Q: The target is the plasmid stabilization system protein from Spirochaetales, possibly one domain of it, and the binder is an 89-residue minibinder.
Target sequence: MAYEVKLLKRSRIDIDEICQYKSQFYPGTVDRFLDKLEKELNSIADNPFICPEYYGNKKYHRLLVQDYLVFYRIFETAKTVRVYRILNGKRDIPAILS
Starting binder: NNEFYDALQNGGFDNDEDIEDAYYYFVDHNSDEFGVDPDNPEMVRRFKRRFIRFMRQAKREGMSPEEIQRRAIEMFREFAREYKAEQNQ

Co-folded model of the target and the binder:
């Protein structure tokens, strides 16, 4: 039974910011990121437990998409995965998600 | 600042979908302190409804972000105390 994946508002803003950043590079850079993101989100919809817990705050799981980490929580009763943030993996993540 | 407060300052919770997202950011930030699980069906039925109703009223009245946060935290603290007291009967 697949989970419903919901992108919370801040994570949708994160995506817009990432796409704006990538739009200054080669044509198709944004499309490749979005295609990869969609593929990986579909994978966690099938089984959200395949990605490891975030060591810095174990209520989150983390999914790697290119240079970015997708932080999500699993709501088993609701059969829903909620994506809270999508952040550059080279940033100081503990300061943002603590 | 947390994602809930940041959105309040930027006017980001303008429709019912955004208000529902705000609920999840709000409880994620606050529920650990009060030991309440946001996936709990009773909490979702009881407090989420109160939170959404409050947020709609706050939007209609043009309530400031600071007052919204203060009142939401007060509502959550009251609910958490009631909920915990019921669990310890």
């Amino acid at each position: 039974m697949a989970y419903e994946v919901k992108l919370l508002k801040r994570s949708r803003i994160d995506i817009d910011e990432i796409c704006q950043y990538k739009s200054q590079f080669y044509p198709g850079t944004v499309d490749r990121f979005l295609d990869k993101l969609e593929k990986e989100l579909n994978s966690i919809a099938d089984n959200p437990f395949i990605c490891p817990e975030y060591y810095g705050n174990k209520k989150y799981h983390r999914l790697l998409v290119q240079d970015y980490l997708v932080f999500y929580r699993i709501f088993e009763t609701a059969k829903t995965v909620r994506v809270y943030r999508i952040l550059n993996g080279k940033r100081d993540i503990p300061a943002i998600l603590s | 600042n947390n994602e809930f407060y940041d959105a309040l300052q930027n006017g980001g919770f303008d429709n019912d979908e955004d208000i529902e997202d705000a609920y999840y950011y709000f409880v994620d930030h606050n529920s650990d302190e009060f030991g309440v699980d946001p996936d709990n069906p009773e909490m979702v039925r009881r407090f989420k409804r109160r939170f959404i109703r409050f947020m709609r009223q706050a939007k209609r009245e043009g309530m400031s972000p600071e007052e919204i946060q203060r009142r939401a935290i007060e509502m959550f603290r009251e609910f958490a105390r009631e909920y915990k007291a019921e669990q310890n009967q």
All structures here are computed, and so is the direction of every binding change; no measurement has confirmed any of it. Take the binder's Asp18, on helix 2. It lies against the target's Lys9 and forms salt bridges with Lys9 and Arg12. Does serine in place of Asp18 reduce how well the binder is predicted to hold the target?

A: Yes, the predicted hold is greatly reduced, and the starting design remains the best design so far. The model finds no placement of the serine variant it can trust, so there are no new contacts to read. A likely reason is charge: serine is small and neutral, and cannot form a salt bridge with Lys9 or Arg12.

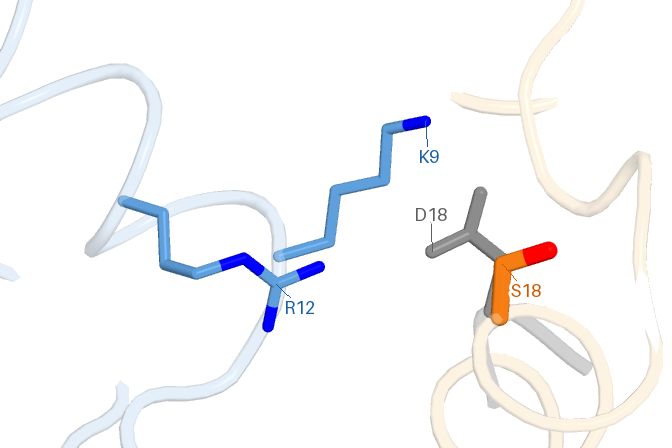
Serine in place of Asp18, laid onto the earlier design's pose, near the target's Lys9 and Arg12; the old side chain is gray, the new one orange and the target's residues blue. Throughout, dashed lines are the polar contacts of just the one model drawn; only those that persist from model to model count as bonds in the text.

Q: Next is methionine in place of Glu3, on the binder's helix 1. Glu3 rests on the target's Arg85 and forms a salt bridge with it. Is it true that this mutation would leave predicted binding unaffected?

A: No, predicted binding rises by a large margin, and Met3 is carried forward. The salt bridge is gone, but Met3 now lies against both Tyr84 and Arg85 of the target. Elsewhere, the binder's Tyr25 gains a hydrogen bond to the backbone of Ser11, and its Asp28 comes up against Tyr60. A plausible reading is that a long, greasy side chain suits this patch better than a charged one.

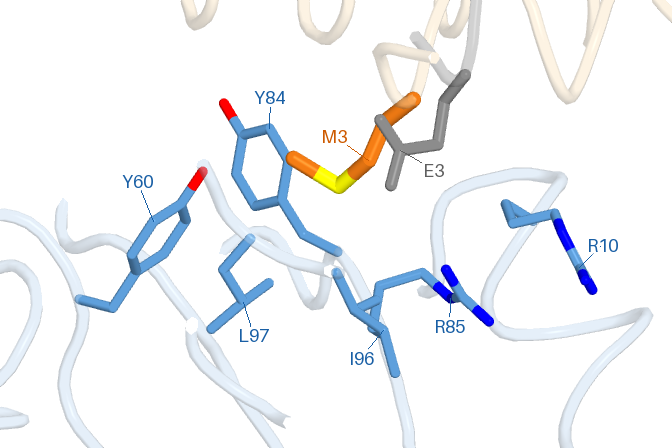
Methionine in place of Glu3, with the target's Arg10, Tyr60, Tyr84, Arg85, Ile96 and Leu97.

Q: On helix 2, the binder's Asp28 has salt bridges with the target's Lys59 and Arg73, a hydrogen bond to Tyr60, a backbone hydrogen bond to Lys59, and contact with Tyr60 and Tyr84. Is predicted binding preserved in the variant with glutamine in place of Asp28?

A: No, it is reduced, and heavily, so Asp28 stays. The model gives no trustworthy arrangement for this variant, which leaves its contacts unknown. The probable cause is the lost negative charge: glutamine is polar but neutral, so neither salt bridge can form.

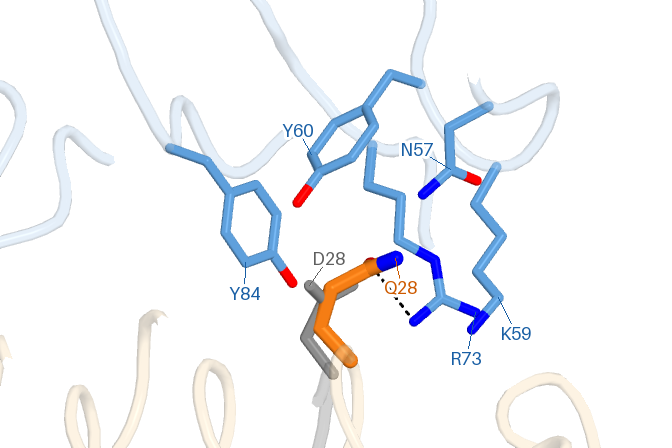
Glutamine in place of Asp28, with the target's Asn57, Lys59, Tyr60, Arg73 and Tyr84.

Q: Tyr24, also on helix 2, lies against the target's Leu8 and Arg82 and hydrogen-bonds to Arg82. Does threonine in place of Tyr24 weaken the predicted hold?

A: Yes, by a large margin, and the mutation is dropped. Thr24 still touches Arg82, and now Tyr84, but it loses Leu8 and the hydrogen bond. Around it, the binder's Met3 leaves Arg85, and Asp18 loses its contact with Lys9 and its salt bridge with Arg12. Two gains, a Glu17 salt bridge with Arg12 and contact between Asp28 and Arg73, do not make up for this. Threonine probably falls short because it lacks the large aromatic ring.

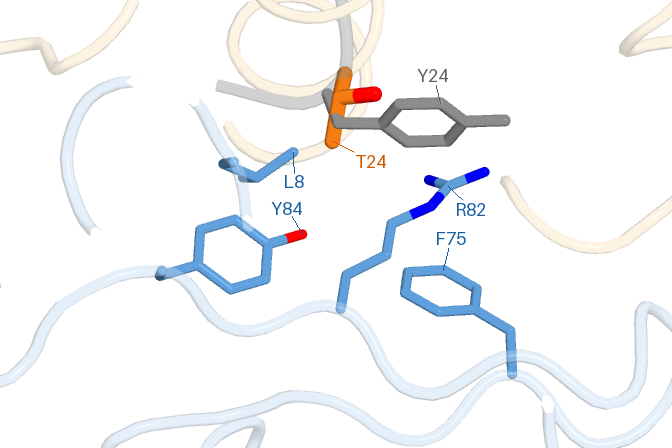
Threonine in place of Tyr24, with the target's Leu8, Phe75, Arg82 and Tyr84.

Q: His29, the next residue along from Asp28 on helix 2, has no lasting contact with the target. Is it true that glutamine in place of His29 would leave predicted binding unaffected?

A: No, predicted binding improves, by a clear but not large step, and Gln29 is carried forward with Met3. The new side chain has no lasting target contact either, so the contacts do not explain the gain.

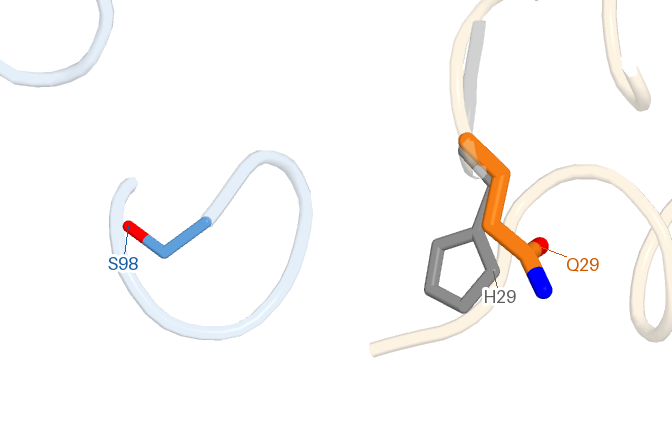
Glutamine in place of His29, with the target's Ser98.

Q: Back to Tyr24, which still touches the target's Leu8 and Arg82 and hydrogen-bonds to Arg82. Is predicted binding preserved with asparagine in place of Tyr24?

A: No, it drops sharply, and Tyr24 is kept. No reliable pose emerges, so the new contacts cannot be described. Like threonine, asparagine is much smaller than tyrosine and has no ring, which is the likeliest common reason for the two losses.

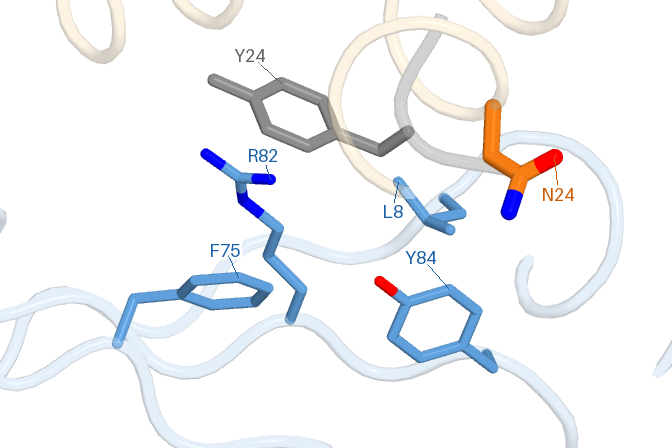
Asparagine in place of Tyr24, with the target's Leu8, Phe75, Arg82 and Tyr84.

Q: Asp18 keeps its salt bridges with the target's Lys9 and Arg12. Would tyrosine in place of Asp18 reduce the predicted hold?

A: Yes, it is much reduced, and the best design so far does not change. The model cannot place this variant with confidence. Tyrosine is far larger than serine but equally uncharged, so the missing negative charge beside Lys9 and Arg12 remains a reasonable explanation for both.

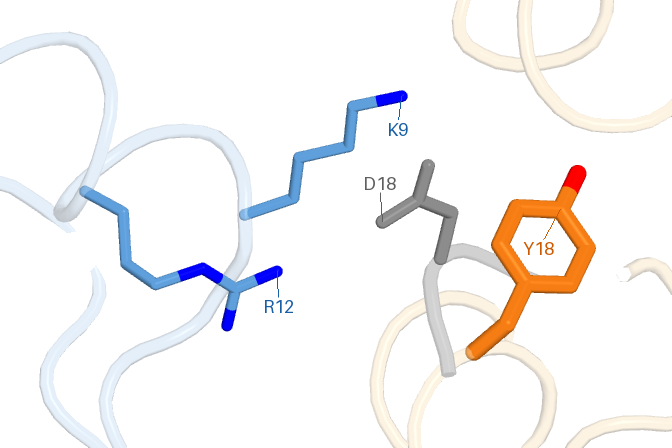
Tyrosine in place of Asp18, with the target's Lys9 and Arg12.

Q: Pro38 sits in the binder's loop between helices 2 and 3, against the target's Phe75. Is it true that alanine in place of Pro38 would leave predicted binding unaffected?

A: Yes, essentially unaffected, though with no gain the mutation is not carried forward. Ala38 no longer has lasting contact with the target, and the binder's Tyr24 loses Leu8. In exchange, Asn1 forms a backbone-to-backbone hydrogen bond with Ser98. The gains and losses may roughly cancel.

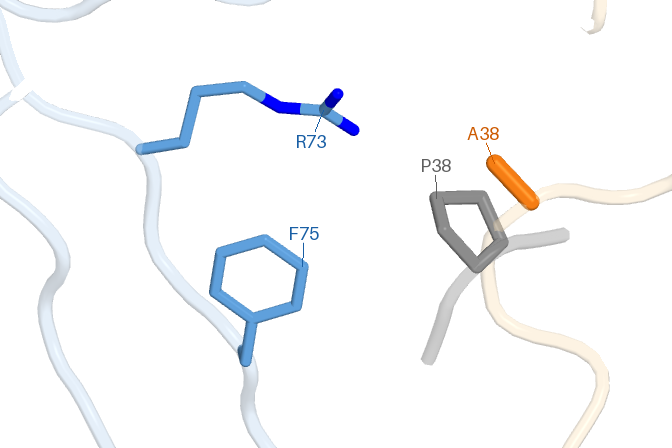
Alanine in place of Pro38, with the target's Arg73 and Phe75.

Q: Asp28 still has its salt bridges with the target's Lys59 and Arg73 and its hydrogen bond to Tyr60. Is predicted binding preserved with threonine in place of Asp28?

A: No, it is reduced, plainly though not drastically, and Asp28 stays. Thr28 keeps the backbone hydrogen bond to Lys59, touches Lys59, Tyr60 and Tyr84, and hydrogen-bonds to Arg73 and Tyr84. The binder's Gly11 and Tyr24 also gain backbone hydrogen bonds, to Lys9 and Tyr84. What is missing is the negative charge, and with it both salt bridges, which probably accounts for the loss.

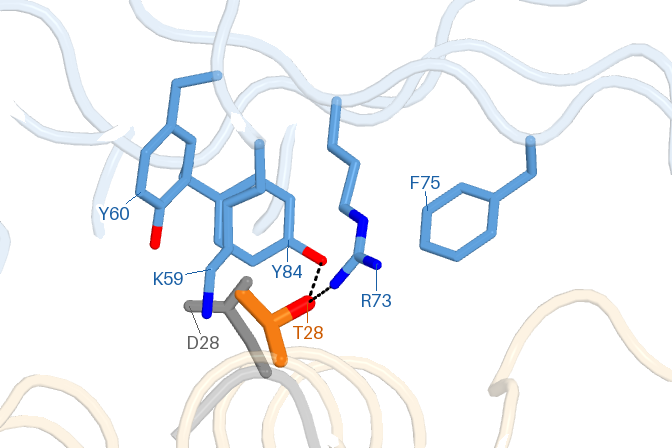
Threonine in place of Asp28, with the target's Lys59, Tyr60, Arg73, Phe75 and Tyr84.

Q: In the best design so far, Met3 on helix 1 lies against the target's Tyr60, Tyr84, Arg85 and Leu97. Does isoleucine in place of Met3 reduce the predicted hold?

A: Yes, by a large margin, so Met3 stays. Ile3 has no lasting contact with the target, and the binder's Tyr24 also loses Leu8. Isoleucine is greasy too, but shorter and branched, so it may not reach the surface that methionine covers.

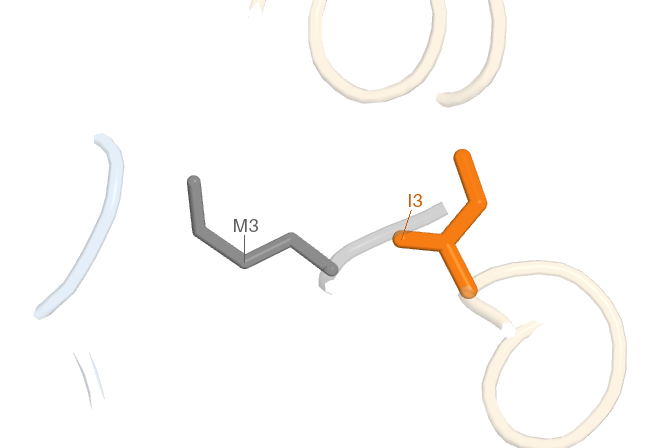
Isoleucine in place of Met3, with the old binder laid onto the new pose; no target residue is close enough to be drawn.

Q: Now two mutations together: tyrosine in place of Gly11 and glutamine in place of Asp39. Gly11, in the loop before helix 2, only grazes the target's Lys9 and Ile13. Asp39, in the loop before helix 3, touches Phe75 and Thr77, and its side chain hydrogen-bonds to Thr77 and to the backbone of Glu76 and Thr77. Would the pair leave predicted binding unaffected?

A: No, predicted binding drops sharply, and neither mutation is kept. Tyr11 does gain contact with Lys9, Arg10 and Ile13. Gln39 stays on Phe75 and hydrogen-bonds to the backbone of Ile74 and Glu76, but loses Thr77. Further off, Met3 leaves Arg85, Tyr24 leaves Leu8, and Asp28 loses its salt bridge with Lys59. The design cannot show which mutation is to blame.

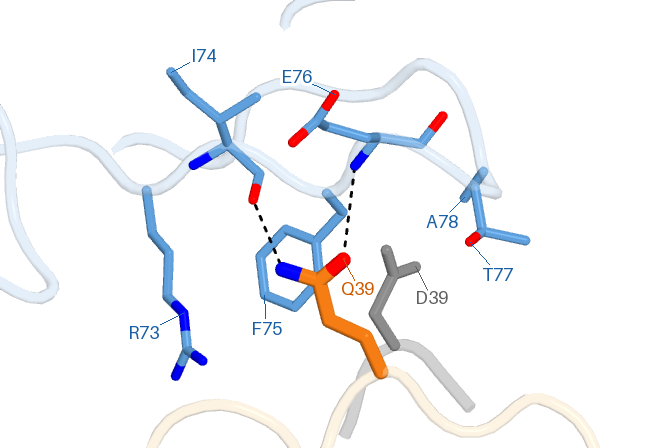
Glutamine in place of Asp39, with the target's Arg73, Ile74, Phe75, Glu76, Thr77 and Ala78.

Q: Tyrosine in place of Gly11 returns, this time with lysine in place of Tyr25. On helix 2, Tyr25 touches the target's Leu8, Arg10 and Tyr84, and its side chain hydrogen-bonds to the backbone of Arg10, Ser11 and Tyr84. Is predicted binding preserved?

A: No, it falls heavily, and both mutations are dropped. The model has no confident placement for the pair. Lysine would bring positive charge close to the target's Arg10, which may hurt, but the two effects cannot be separated.

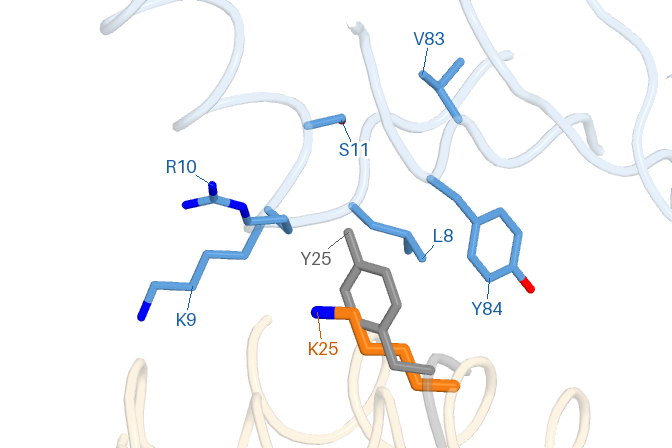
Lysine in place of Tyr25, with the target's Leu8, Lys9, Arg10, Ser11, Val83 and Tyr84.

Q: Another pair: methionine in place of Asp28, which bridges the target's Lys59 and Arg73, and tyrosine in place of Asp39, which hydrogen-bonds around Glu76 and Thr77. Do they reduce the predicted hold?

A: Yes, greatly, and both aspartates stay. Again the model offers no dependable pose. The pair removes two negative charges from the interface, a likely source of trouble, though the share of each is unknown.

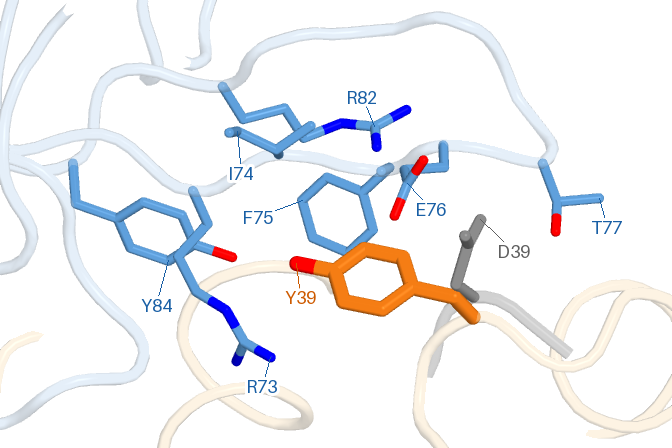
Tyrosine in place of Asp39, laid onto the earlier design's pose, with the target's Arg73, Ile74, Phe75, Glu76, Thr77, Arg82 and Tyr84.

Q: What of glutamate in place of Asp18, which keeps the negative charge facing the target's Lys9 and Arg12? Is it true that predicted binding would be unaffected?

A: No, it would drop, and by a large margin, so Asp18 remains. Glu18 keeps a salt bridge with Lys9 but loses the one with Arg12, and the binder's Tyr24 loses Leu8. Charge alone therefore seems insufficient here; the longer side chain may fit less well.

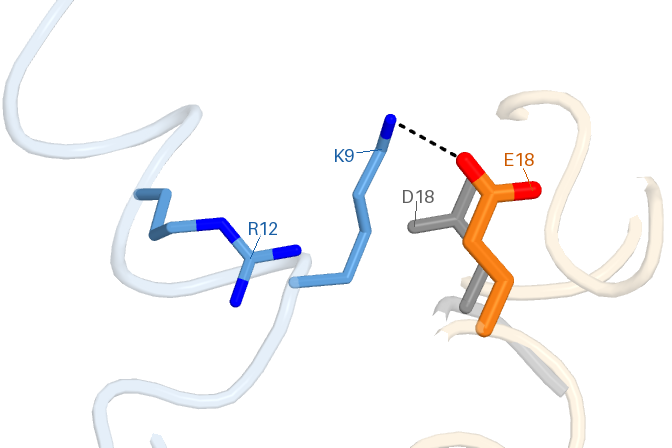
Glutamate in place of Asp18, with the target's Lys9 and Arg12.

Q: Asn1, in the loop at the binder's start, makes only slight contact with the target's Ala95, Ile96 and Ser98. Is predicted binding preserved with tryptophan in place of Asn1?

A: No, it is reduced, by a moderate step, and Asn1 is kept. Trp1 settles against Ile96, but Met3 loses Arg85. The bulky ring may gain its own contact at the expense of its neighbor's.

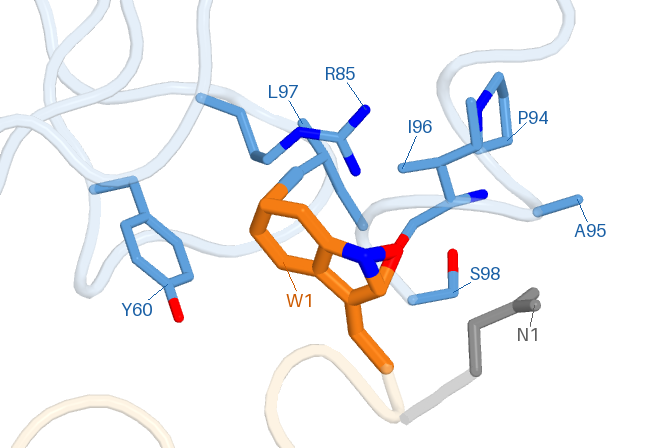
Tryptophan in place of Asn1, with the target's Tyr60, Arg85, Pro94, Ala95, Ile96, Leu97 and Ser98.

Q: Does valine in place of Asp18, again opposite the target's Lys9 and Arg12, reduce the predicted hold?

A: Yes, strongly, and the best design so far stands. No trustworthy pose comes out. Valine is uncharged and greasy, so it offers nothing to pair with two positive residues, which probably explains the drop.

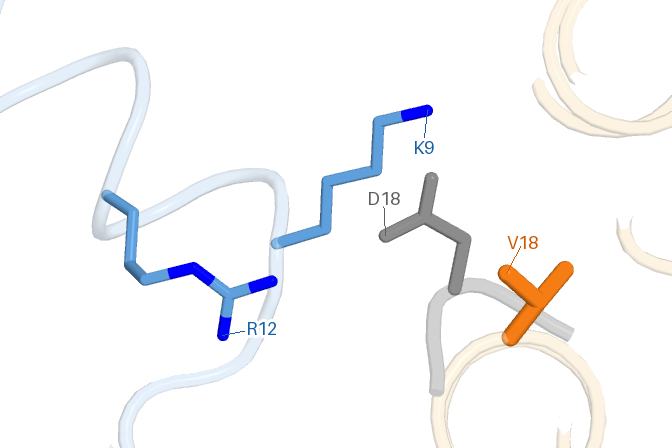
Valine in place of Asp18, with the target's Lys9 and Arg12.

Q: Glutamine in place of Asp28 was first tried before Gln29 was present. In the current best design so far, Asp28 makes the same salt bridges with the target's Lys59 and Arg73. Would the mutation now leave predicted binding unaffected?

A: No, predicted binding again drops by a large margin, and Asp28 stays. This time the model does place the side chain: Gln28 keeps the backbone hydrogen bond to Lys59, touches Tyr60 and Tyr84, and hydrogen-bonds to Arg73 and Tyr84. Met3 loses Arg85 and Asp39 loses Thr77. Plenty of contacts survive but the salt bridges do not, which again points to charge.

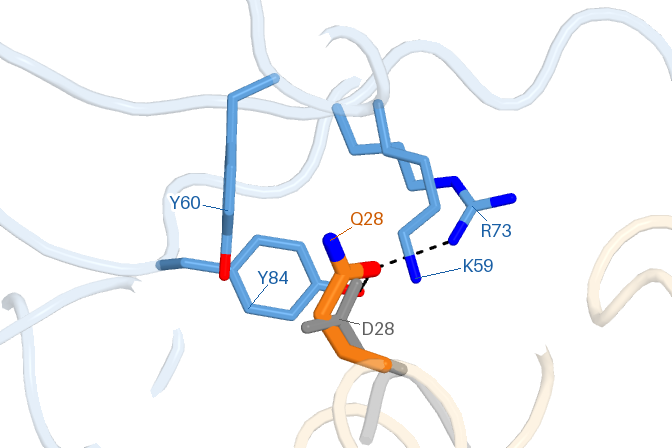
Glutamine in place of Asp28, with the target's Lys59, Tyr60, Arg73 and Tyr84.

Q: Next come tryptophan in place of Asp6, a helix 1 residue with salt bridges to the target's Arg10 and Arg85, and valine in place of Tyr25, which touches Leu8, Arg10 and Tyr84 and hydrogen-bonds to nearby backbone. Is predicted binding preserved?

A: No, it is much reduced, and neither mutation is kept. Trp6 rests on Arg10 without a salt bridge, and Val25 only brushes Leu8 and Tyr84. Asp18 loses its bridge to Arg12, Asp21 its contact with Lys9, and Tyr24 its contact with Leu8; a new backbone hydrogen bond from Gly11 to Lys9 does not compensate. Lost charge and lost aromatic contact may both matter, in unknown proportion.

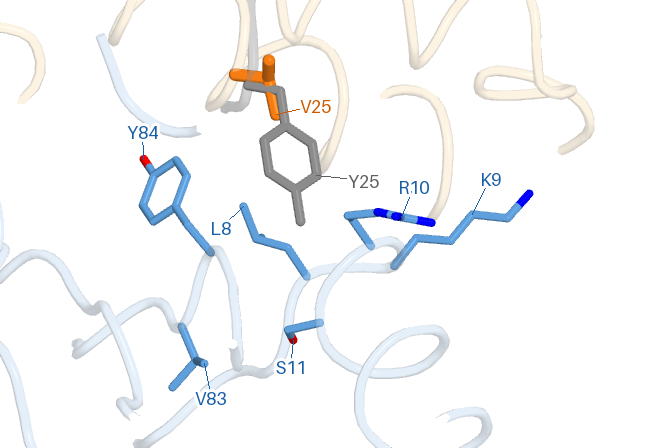
Valine in place of Tyr25, with the target's Leu8, Lys9, Arg10, Ser11, Val83 and Tyr84.

Q: Consider leucine in place of Ala7, on helix 1, together with phenylalanine in place of Ile52, on helix 3. Neither old residue has lasting contact with the target. Does the pair reduce the predicted hold?

A: No, the predicted hold becomes firmer, by a clear step, and both mutations are carried forward. Leu7 now lies against the target's Lys9, while Phe52 has no lasting target contact. Asp18 loses its salt bridge with Arg12 but keeps the one with Lys9. Leucine's added greasy surface may help, but the gain belongs to the pair.

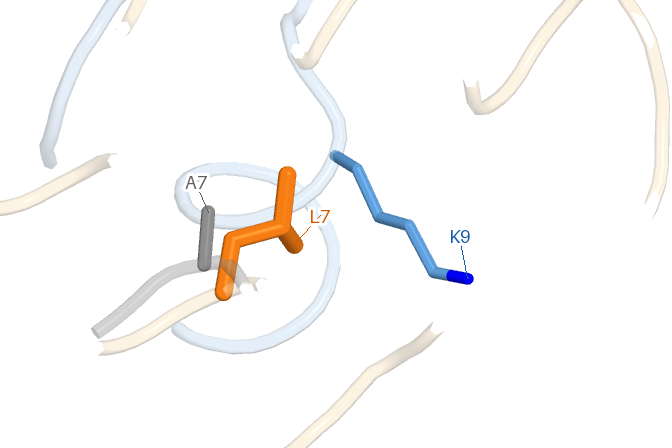
Leucine in place of Ala7, with the target's Lys9.

Q: Which design is the best overall?

A: The one just described, carrying Met3, Leu7, Gln29 and Phe52. It is predicted to bind far more strongly than the starting design.
Final binder: NNMFYDLLQNGGFDNDEDIEDAYYYFVDQNSDEFGVDPDNPEMVRRFKRRFFRFMRQAKREGMSPEEIQRRAIEMFREFAREYKAEQNQ

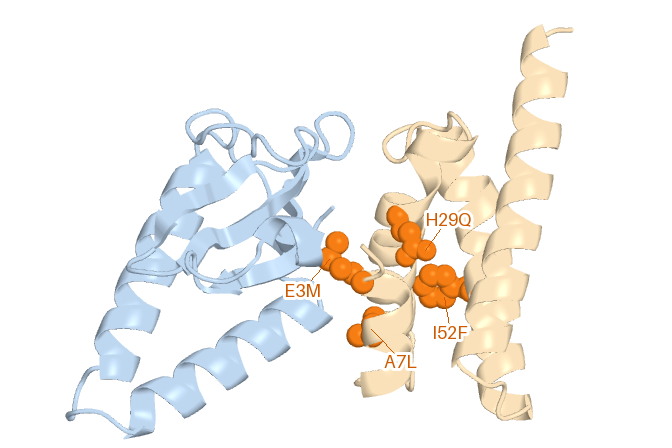
The whole final complex, with the target pale blue, the binder pale orange and the side chains that differ from the start shown as orange spheres.

Q: What, then, does this target want from a binder?

A: The predictions favor negative charge placed precisely against its positive residues. Position 18 calls for aspartate beside Lys9: serine, tyrosine, valine and even the longer glutamate all lose heavily. Position 28 also calls for aspartate, between Lys59 and Arg73. Threonine costs less there than glutamine, but neither replaces the charge.

Between these charges, the predictions favor aromatic and greasy contact. Position 24 needs tyrosine, against Leu8 and Arg82; small polar residues fail. Position 3 favors a long, flexible, greasy side chain over Tyr84, Arg85 and Leu97. Methionine beats glutamate, while isoleucine loses the contact.

Other lessons are less certain, because the mutations came in pairs. Keeping Tyr25, Asp39 and Asp6 looks prudent, as does leaving Gly11 alone. Leu7 and Phe52 help together, with only Leu7 touching the target. Gln29 helps for reasons the contacts do not show, and Pro38 can become alanine at little predicted cost.

The things to avoid are neutral replacements for Asp18 or Asp28, small ones for Tyr24, and bulk at position 1 that may disturb Met3. A new contact is no guarantee of a gain: several designs add one and are still predicted to bind less well.